Reading the interface of a minibinder against a Mammaliicoccus peptidase-domain protein

Our target is a Peptidase S24/S26A/S26B/S26C domain-containing protein from Mammaliicoccus, and the sequence we use may be just one domain of it.

Target sequence: MNTNTLIEIPERYKQFRTGISKFATSRDNKRIENNDQAIIIYFDETDNIEPLLFDKDIVVINDEMNGTPFNQFVAEINFIESDRFEIKKLSNYVAINNSSYSIEDINNIYIVGKVIKLIRSFD

We begin with a helical minibinder of 69 residues.

Starting sequence: SRRREFRRMAKGIKSNRARHIFRKADKSNDREKLIAYLAHARQLAAEVPEELKPYYQLVIAFIEFLIAQ

The site on the target is mostly loops. It takes in an acidic stretch from D44 to D47, a patch around E64 and M65, and the region from Y101 to I111. The binder faces it chiefly with its second helix, helped by the third and fourth. All the structures and binding outcomes here come from computation, and none from measurement. Each trial alters the working design, meaning the best one so far, and is compared with it.

Trial 1 changes R to F at position 23, in the binder's second helix, and predicted binding is improved. The arginine forms a salt bridge with the target's D105 and rests against N108. Phenylalanine gives up the bridge but stays against N108, while the binder's H20 gains a hydrogen bond to the backbone of the target's E64. An exposed salt bridge competes with water, so a ring covering the surface may be worth more. We carry F23 forward.

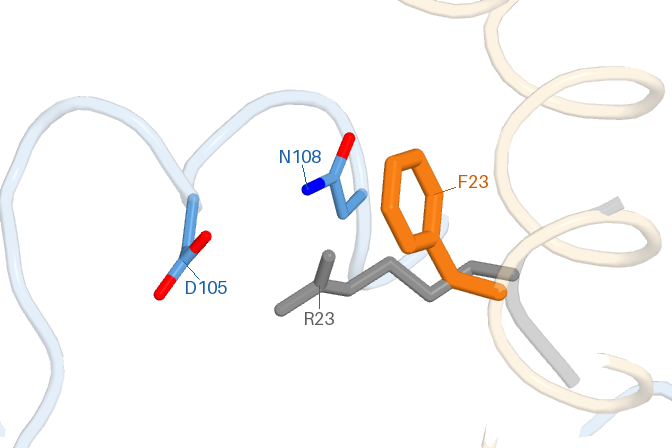
R to F at position 23 beside the target's D105 and N108, with the old side chain gray, the new one orange and target residues blue. The close-ups each come from a single predicted structure, whose polar contacts are dashed; the text goes by what most predictions agree on, which may be fewer bonds.

Trial 2 changes R to N at position 17, in the same helix, and the result is a large predicted loss. The arginine lies along the target's E45, E64 and Y110 and pairs its charge with E64. With asparagine, the binder cannot be placed reliably. A short, neutral side chain presumably offers neither the reach nor the charge for this acidic spot. R17 stays.

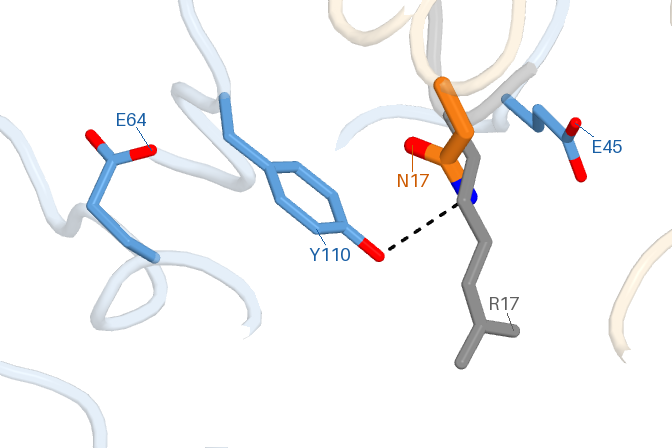
R to N at position 17, with the target's E45, E64 and Y110.

Trial 3 combines F to R at position 23 with K to A at position 24. Predicted affinity decreases sharply. The ring against the target's N108 is gone, as is the lysine that pairs with its D63, and no dependable complex emerges. Alanine may leave too little side chain to touch the target, but the drop belongs to both changes together, and we keep neither.

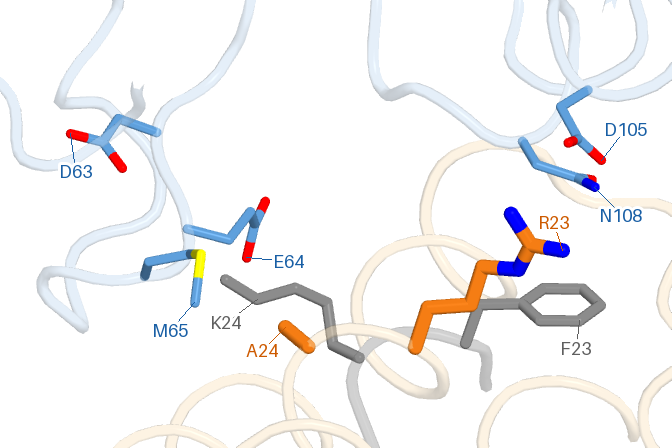
F to R at position 23 and K to A at position 24, with the target's D63, E64, M65, D105 and N108.

Trial 4 takes K to W at position 14 and H to F at position 20, and is computed to be strongly unfavorable. The loop lysine only grazes the target's E45 and T46. The histidine, though, hydrogen bonds to the target backbone at E64 and N108, which a phenylalanine side chain cannot do. That is a plausible cause, but the variant's placement is uncertain and the bulky tryptophan may contribute. Both are dropped.

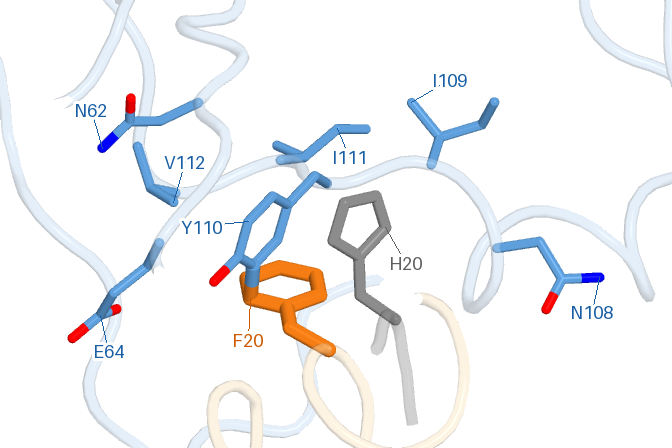
H to F at position 20, with target residues including E64, N108 and Y110.

In trial 5 we have N to R at position 16 and K to H at position 33, giving a large predicted gain. The asparagine, in the second helix, hydrogen bonds to the target backbone at E45 and D47. Arginine keeps those links, adds bonds to the backbone of D44 and I111, and lies against E45, I49, N107 and Y110. Its long arm and branched, hydrogen-donating tip seem well suited to gathering backbone oxygens in an acidic loop. Position 33, in the third helix, has no lasting contact before or after, so R16 is the likelier source. Both changes join the working design.

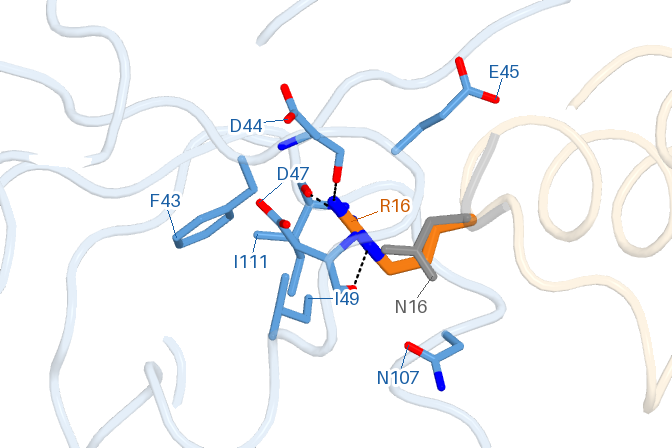
N to R at position 16, with target residues including D44, E45, D47, I49, N107 and I111.

Trial 6 changes R to I at position 17, and predicted binding is greatly reduced. Isoleucine still touches the target's E45 and Y110 but loses E64, salt bridge included. Next door, the binder's R16 loses its bond to the target's D47 backbone. Nonpolar contact alone is apparently not enough here, and we keep the arginine.

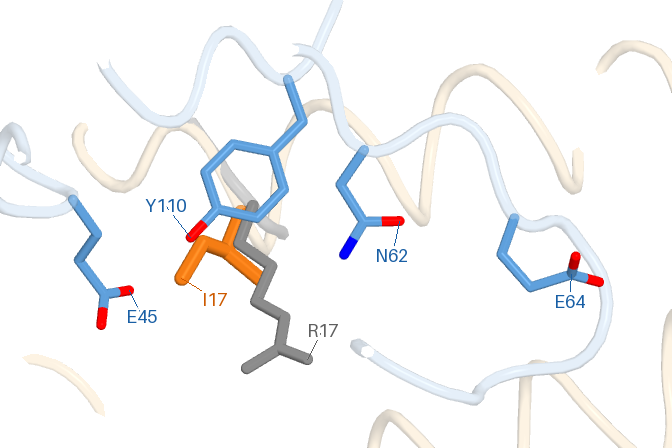
R to I at position 17, with the target's E45, N62, E64 and Y110.

Trial 7 makes the same change twice, H to Y at positions 20 and 40, and is far inferior by the score. Y20 lies against the target's N108, I109 and Y110, but lacks the histidine's backbone bond and its contact with E64. Y40, in the third helix, still hydrogen bonds to E64. Meanwhile the binder's R17 switches its salt bridge from E64 to E45. The larger rings may disturb the arrangement around E64, though we cannot separate their effects. Both histidines stay.

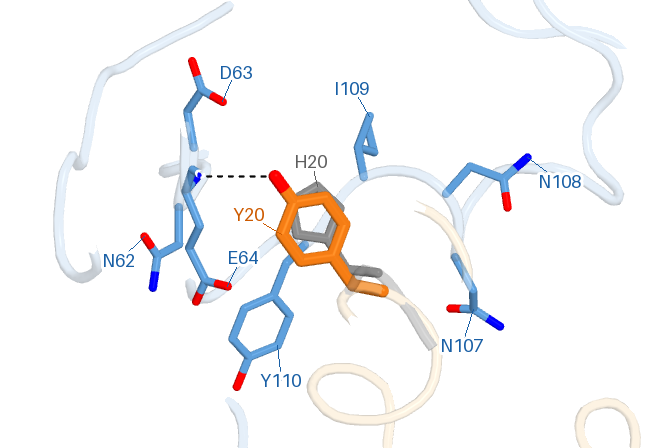
H to Y at position 20, with target residues including E64, N108, I109 and Y110.

Trial 8 brings K to F at position 24 and P to K at position 49, and predicted affinity increases. Position 24 trades its salt bridge with the target's D63 for a nonpolar contact with I109. The neighboring F23 now also reaches the target's Y101 and D105, and the binder's H20 moves its backbone bond from N108 to Y110. The adjacent rings seem to cover this partly hydrophobic surface together. The binder's position 49 is in a loop without steady target contact, and its share is unknown. We carry both forward.

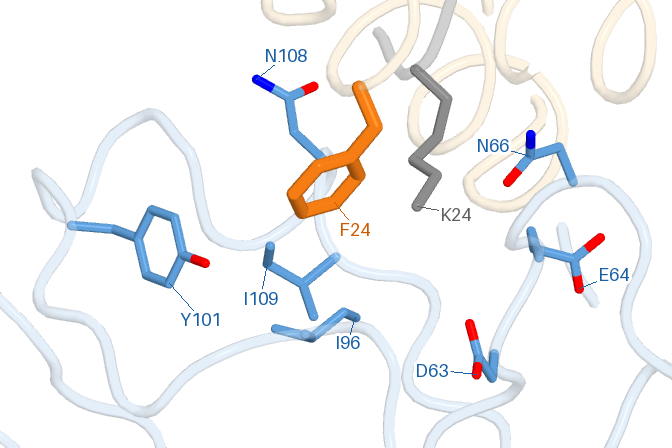
K to F at position 24, with target residues including D63, Y101 and I109.

Trial 9 pairs R to Q at position 8 with R to N at position 16. Predicted binding is much reduced. Position 8, in the first helix, has no stable contact either way. Asparagine at 16 holds on to the target's E45, D47 and N107, but loses the backbone bonds to D44 and I111 and the contacts with I49 and Y110. This mirrors trial 5 and strengthens the case for arginine's reach. Neither change is kept.

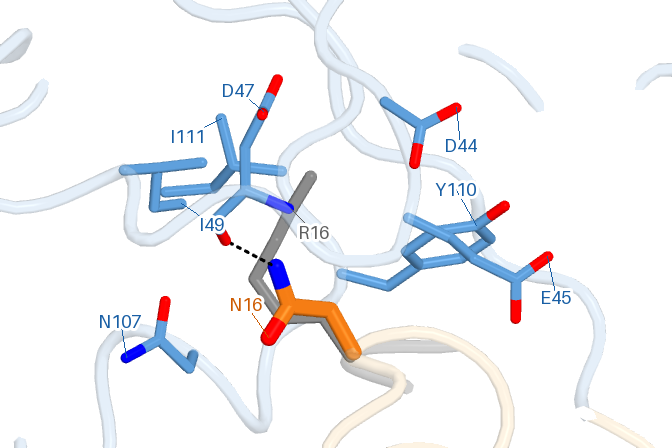
R to N at position 16, with target residues including D44, D47, I49, Y110 and I111.

Trial 10 changes M to R at position 9, and predicted binding is essentially unchanged. Neither side chain at this first-helix position engages the target steadily, so the added charge has no evident partner there. M9 remains.

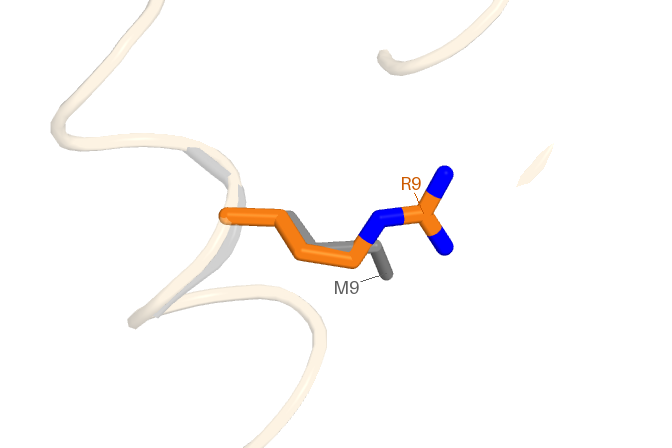
M to R at position 9, with no target residue close enough to be drawn.

Trial 11 puts R to F at position 17 together with H to Y at position 40, and predicted affinity decreases steeply. Both original side chains engage the target's E64, by a salt bridge and a hydrogen bond respectively. The variant has no trustworthy bound arrangement. Losing R17's charge fits the earlier results, but Y40 has also appeared in a losing pair. We discard both.

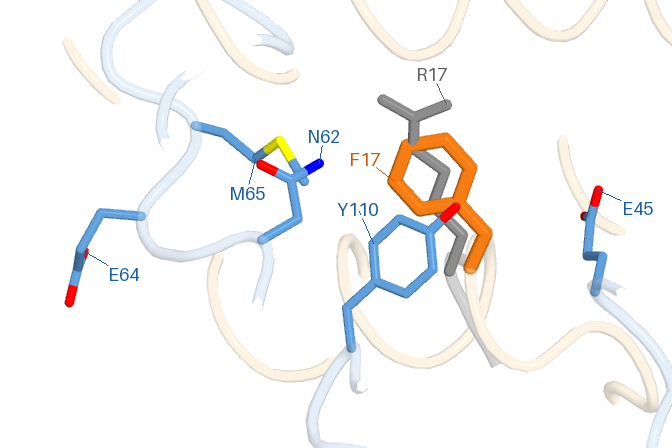
R to F at position 17, with target residues including E45, E64 and Y110.

Trial 12 changes Y to R at position 37, in the third helix, and comes out about level by the score. Both side chains lie against the target's M65, and arginine adds a hydrogen bond to the E64 backbone. An extra bond, then, need not bring a predicted gain, perhaps because it costs water contacts and flexibility. We stay with Y37.

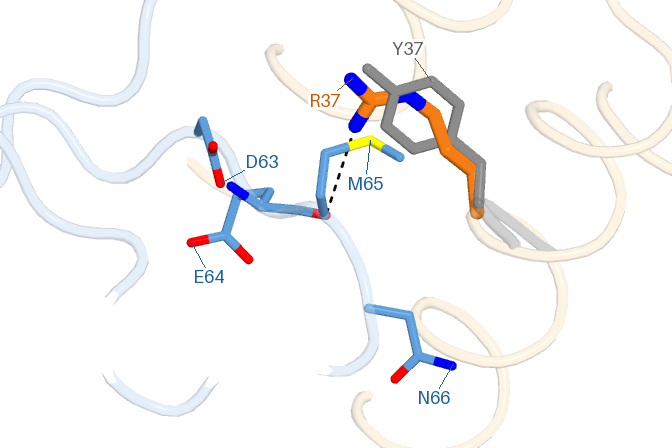
Y to R at position 37, with the target's D63, E64, M65 and N66.

Trial 13 combines F to V at position 24 with Y to F at position 56, for a predicted loss. The smaller valine leaves the target's I109 and touches M65 instead. In the fourth helix, removing tyrosine's hydroxyl removes a hydrogen bond to the target's E45, which the ring now hardly reaches. Either could explain the result, and neither change is adopted.

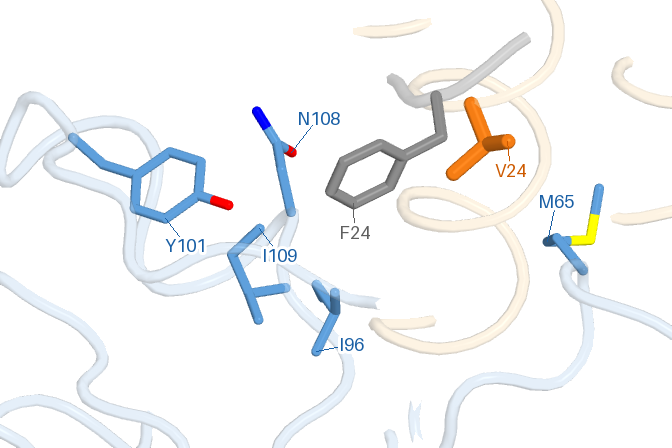
F to V at position 24, with target residues including M65 and I109.

Trial 14 changes S to I at position 28, and is computed to be unfavorable. This loop position makes no lasting target contact in either form, though the binder's H40 sits less closely against the target's E64. The contacts do not really explain the outcome; a branched, nonpolar residue may simply suit the loop less well. S28 stays.

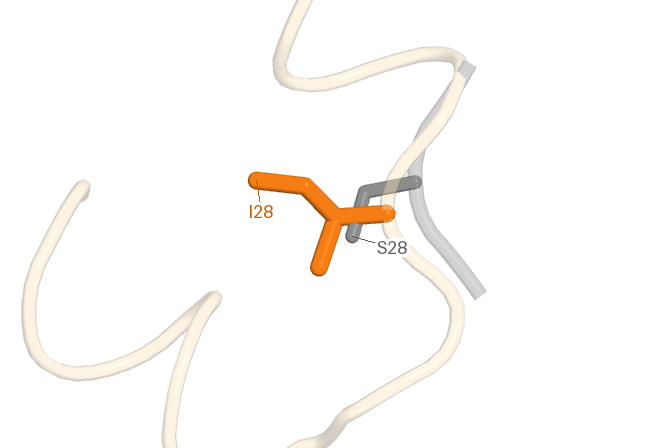
S to I at position 28, with no target residue near enough to be drawn.

Trial 15 takes R to E at position 16 and F to M at position 23. The predicted loss is large, and the complex can no longer be modelled with confidence. Glutamate cannot donate arginine's hydrogen bonds, and would probably be repelled by the target's D44, E45 and D47. Methionine also removes the ring that covers Y101, D105, N108 and I109, so the blame cannot be divided. We keep R16 and F23.

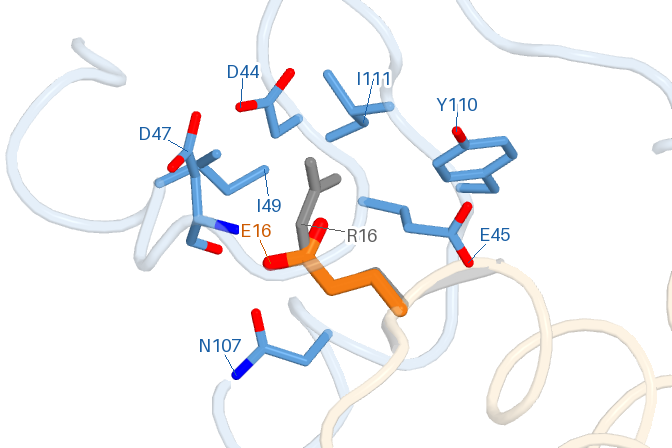
R to E at position 16, laid onto the earlier design's pose, with target residues including D44, E45 and D47.

Trial 16 has H to Y at position 33 and Y to V at position 56, and predicted binding is reduced. In the working design H33 now touches the target's M65, and tyrosine does the same. Valine at 56 loses the hydrogen bond to the target's E45, and the binder's L52 slips away from E45 too. As in trial 13, the loss accompanies removal of Y56's hydroxyl, though again alongside another change. Both are set aside.

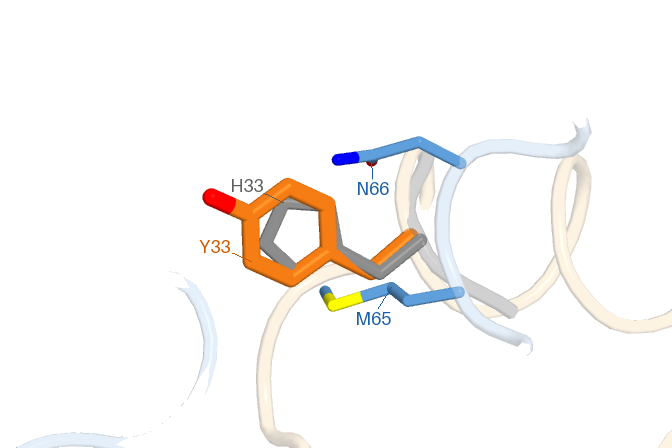
H to Y at position 33, with the target's M65 and N66.

Trial 17 pairs R to P at position 17 with L to A at position 52, and is much inferior by the score. Proline keeps contact with the target's E45 and Y110 but, like isoleucine, loses E64. Alanine, in the fourth helix, no longer reaches E45, and the binder's S15, I21 and H33 also lose contacts. The missing salt bridge is again a likely contributor, and the working design stands.

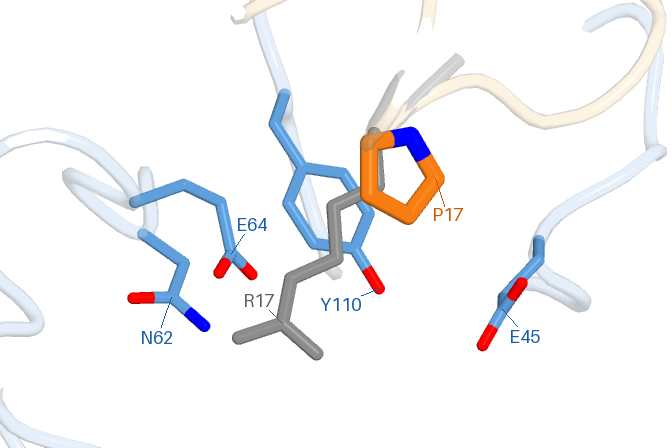
R to P at position 17, with the target's E45, N62, E64 and Y110.

The best design overall is therefore the one from trial 8. It carries R16, F23, F24, H33 and K49, its predicted binding is greatly improved over the start, and its interface is modelled with confidence.

Final sequence: SRRREFRRMAKGIKSRRARHIFFFADKSNDREHLIAYLAHARQLAAEVKEELKPYYQLVIAFIEFLIAQ

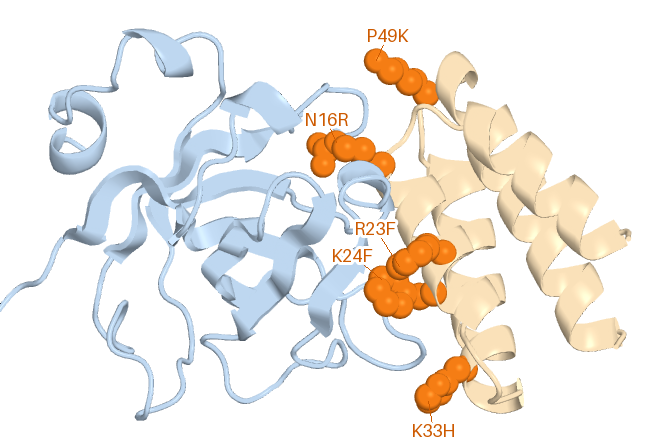
The whole final complex, with the target pale blue, the binder pale orange and the side chains that differ from the start as orange spheres.

So what does this target want? The predictions favor long, positive side chains at binder positions 16 and 17: one arginine reaching the target backbone at D44, D47 and I111, and another pairing with E64. At 23, and probably 24, they favor aromatic rings over the Y101 to I109 surface, even at the price of salt bridges. Around that core they support keeping histidines at 20 and 40 beside the target's E64, and L52 and the hydroxyl of Y56 beside its E45, though this evidence comes from paired changes. Positions 9 and 37 each tolerate arginine with no predicted gain.

The predictions argue against short or acidic residues at 16, uncharged ones at 17, larger rings at 20 and small side chains at 24. They also caution against treating a position as free because it misses the target, since isoleucine in the loop at 28 is computed to be unfavorable.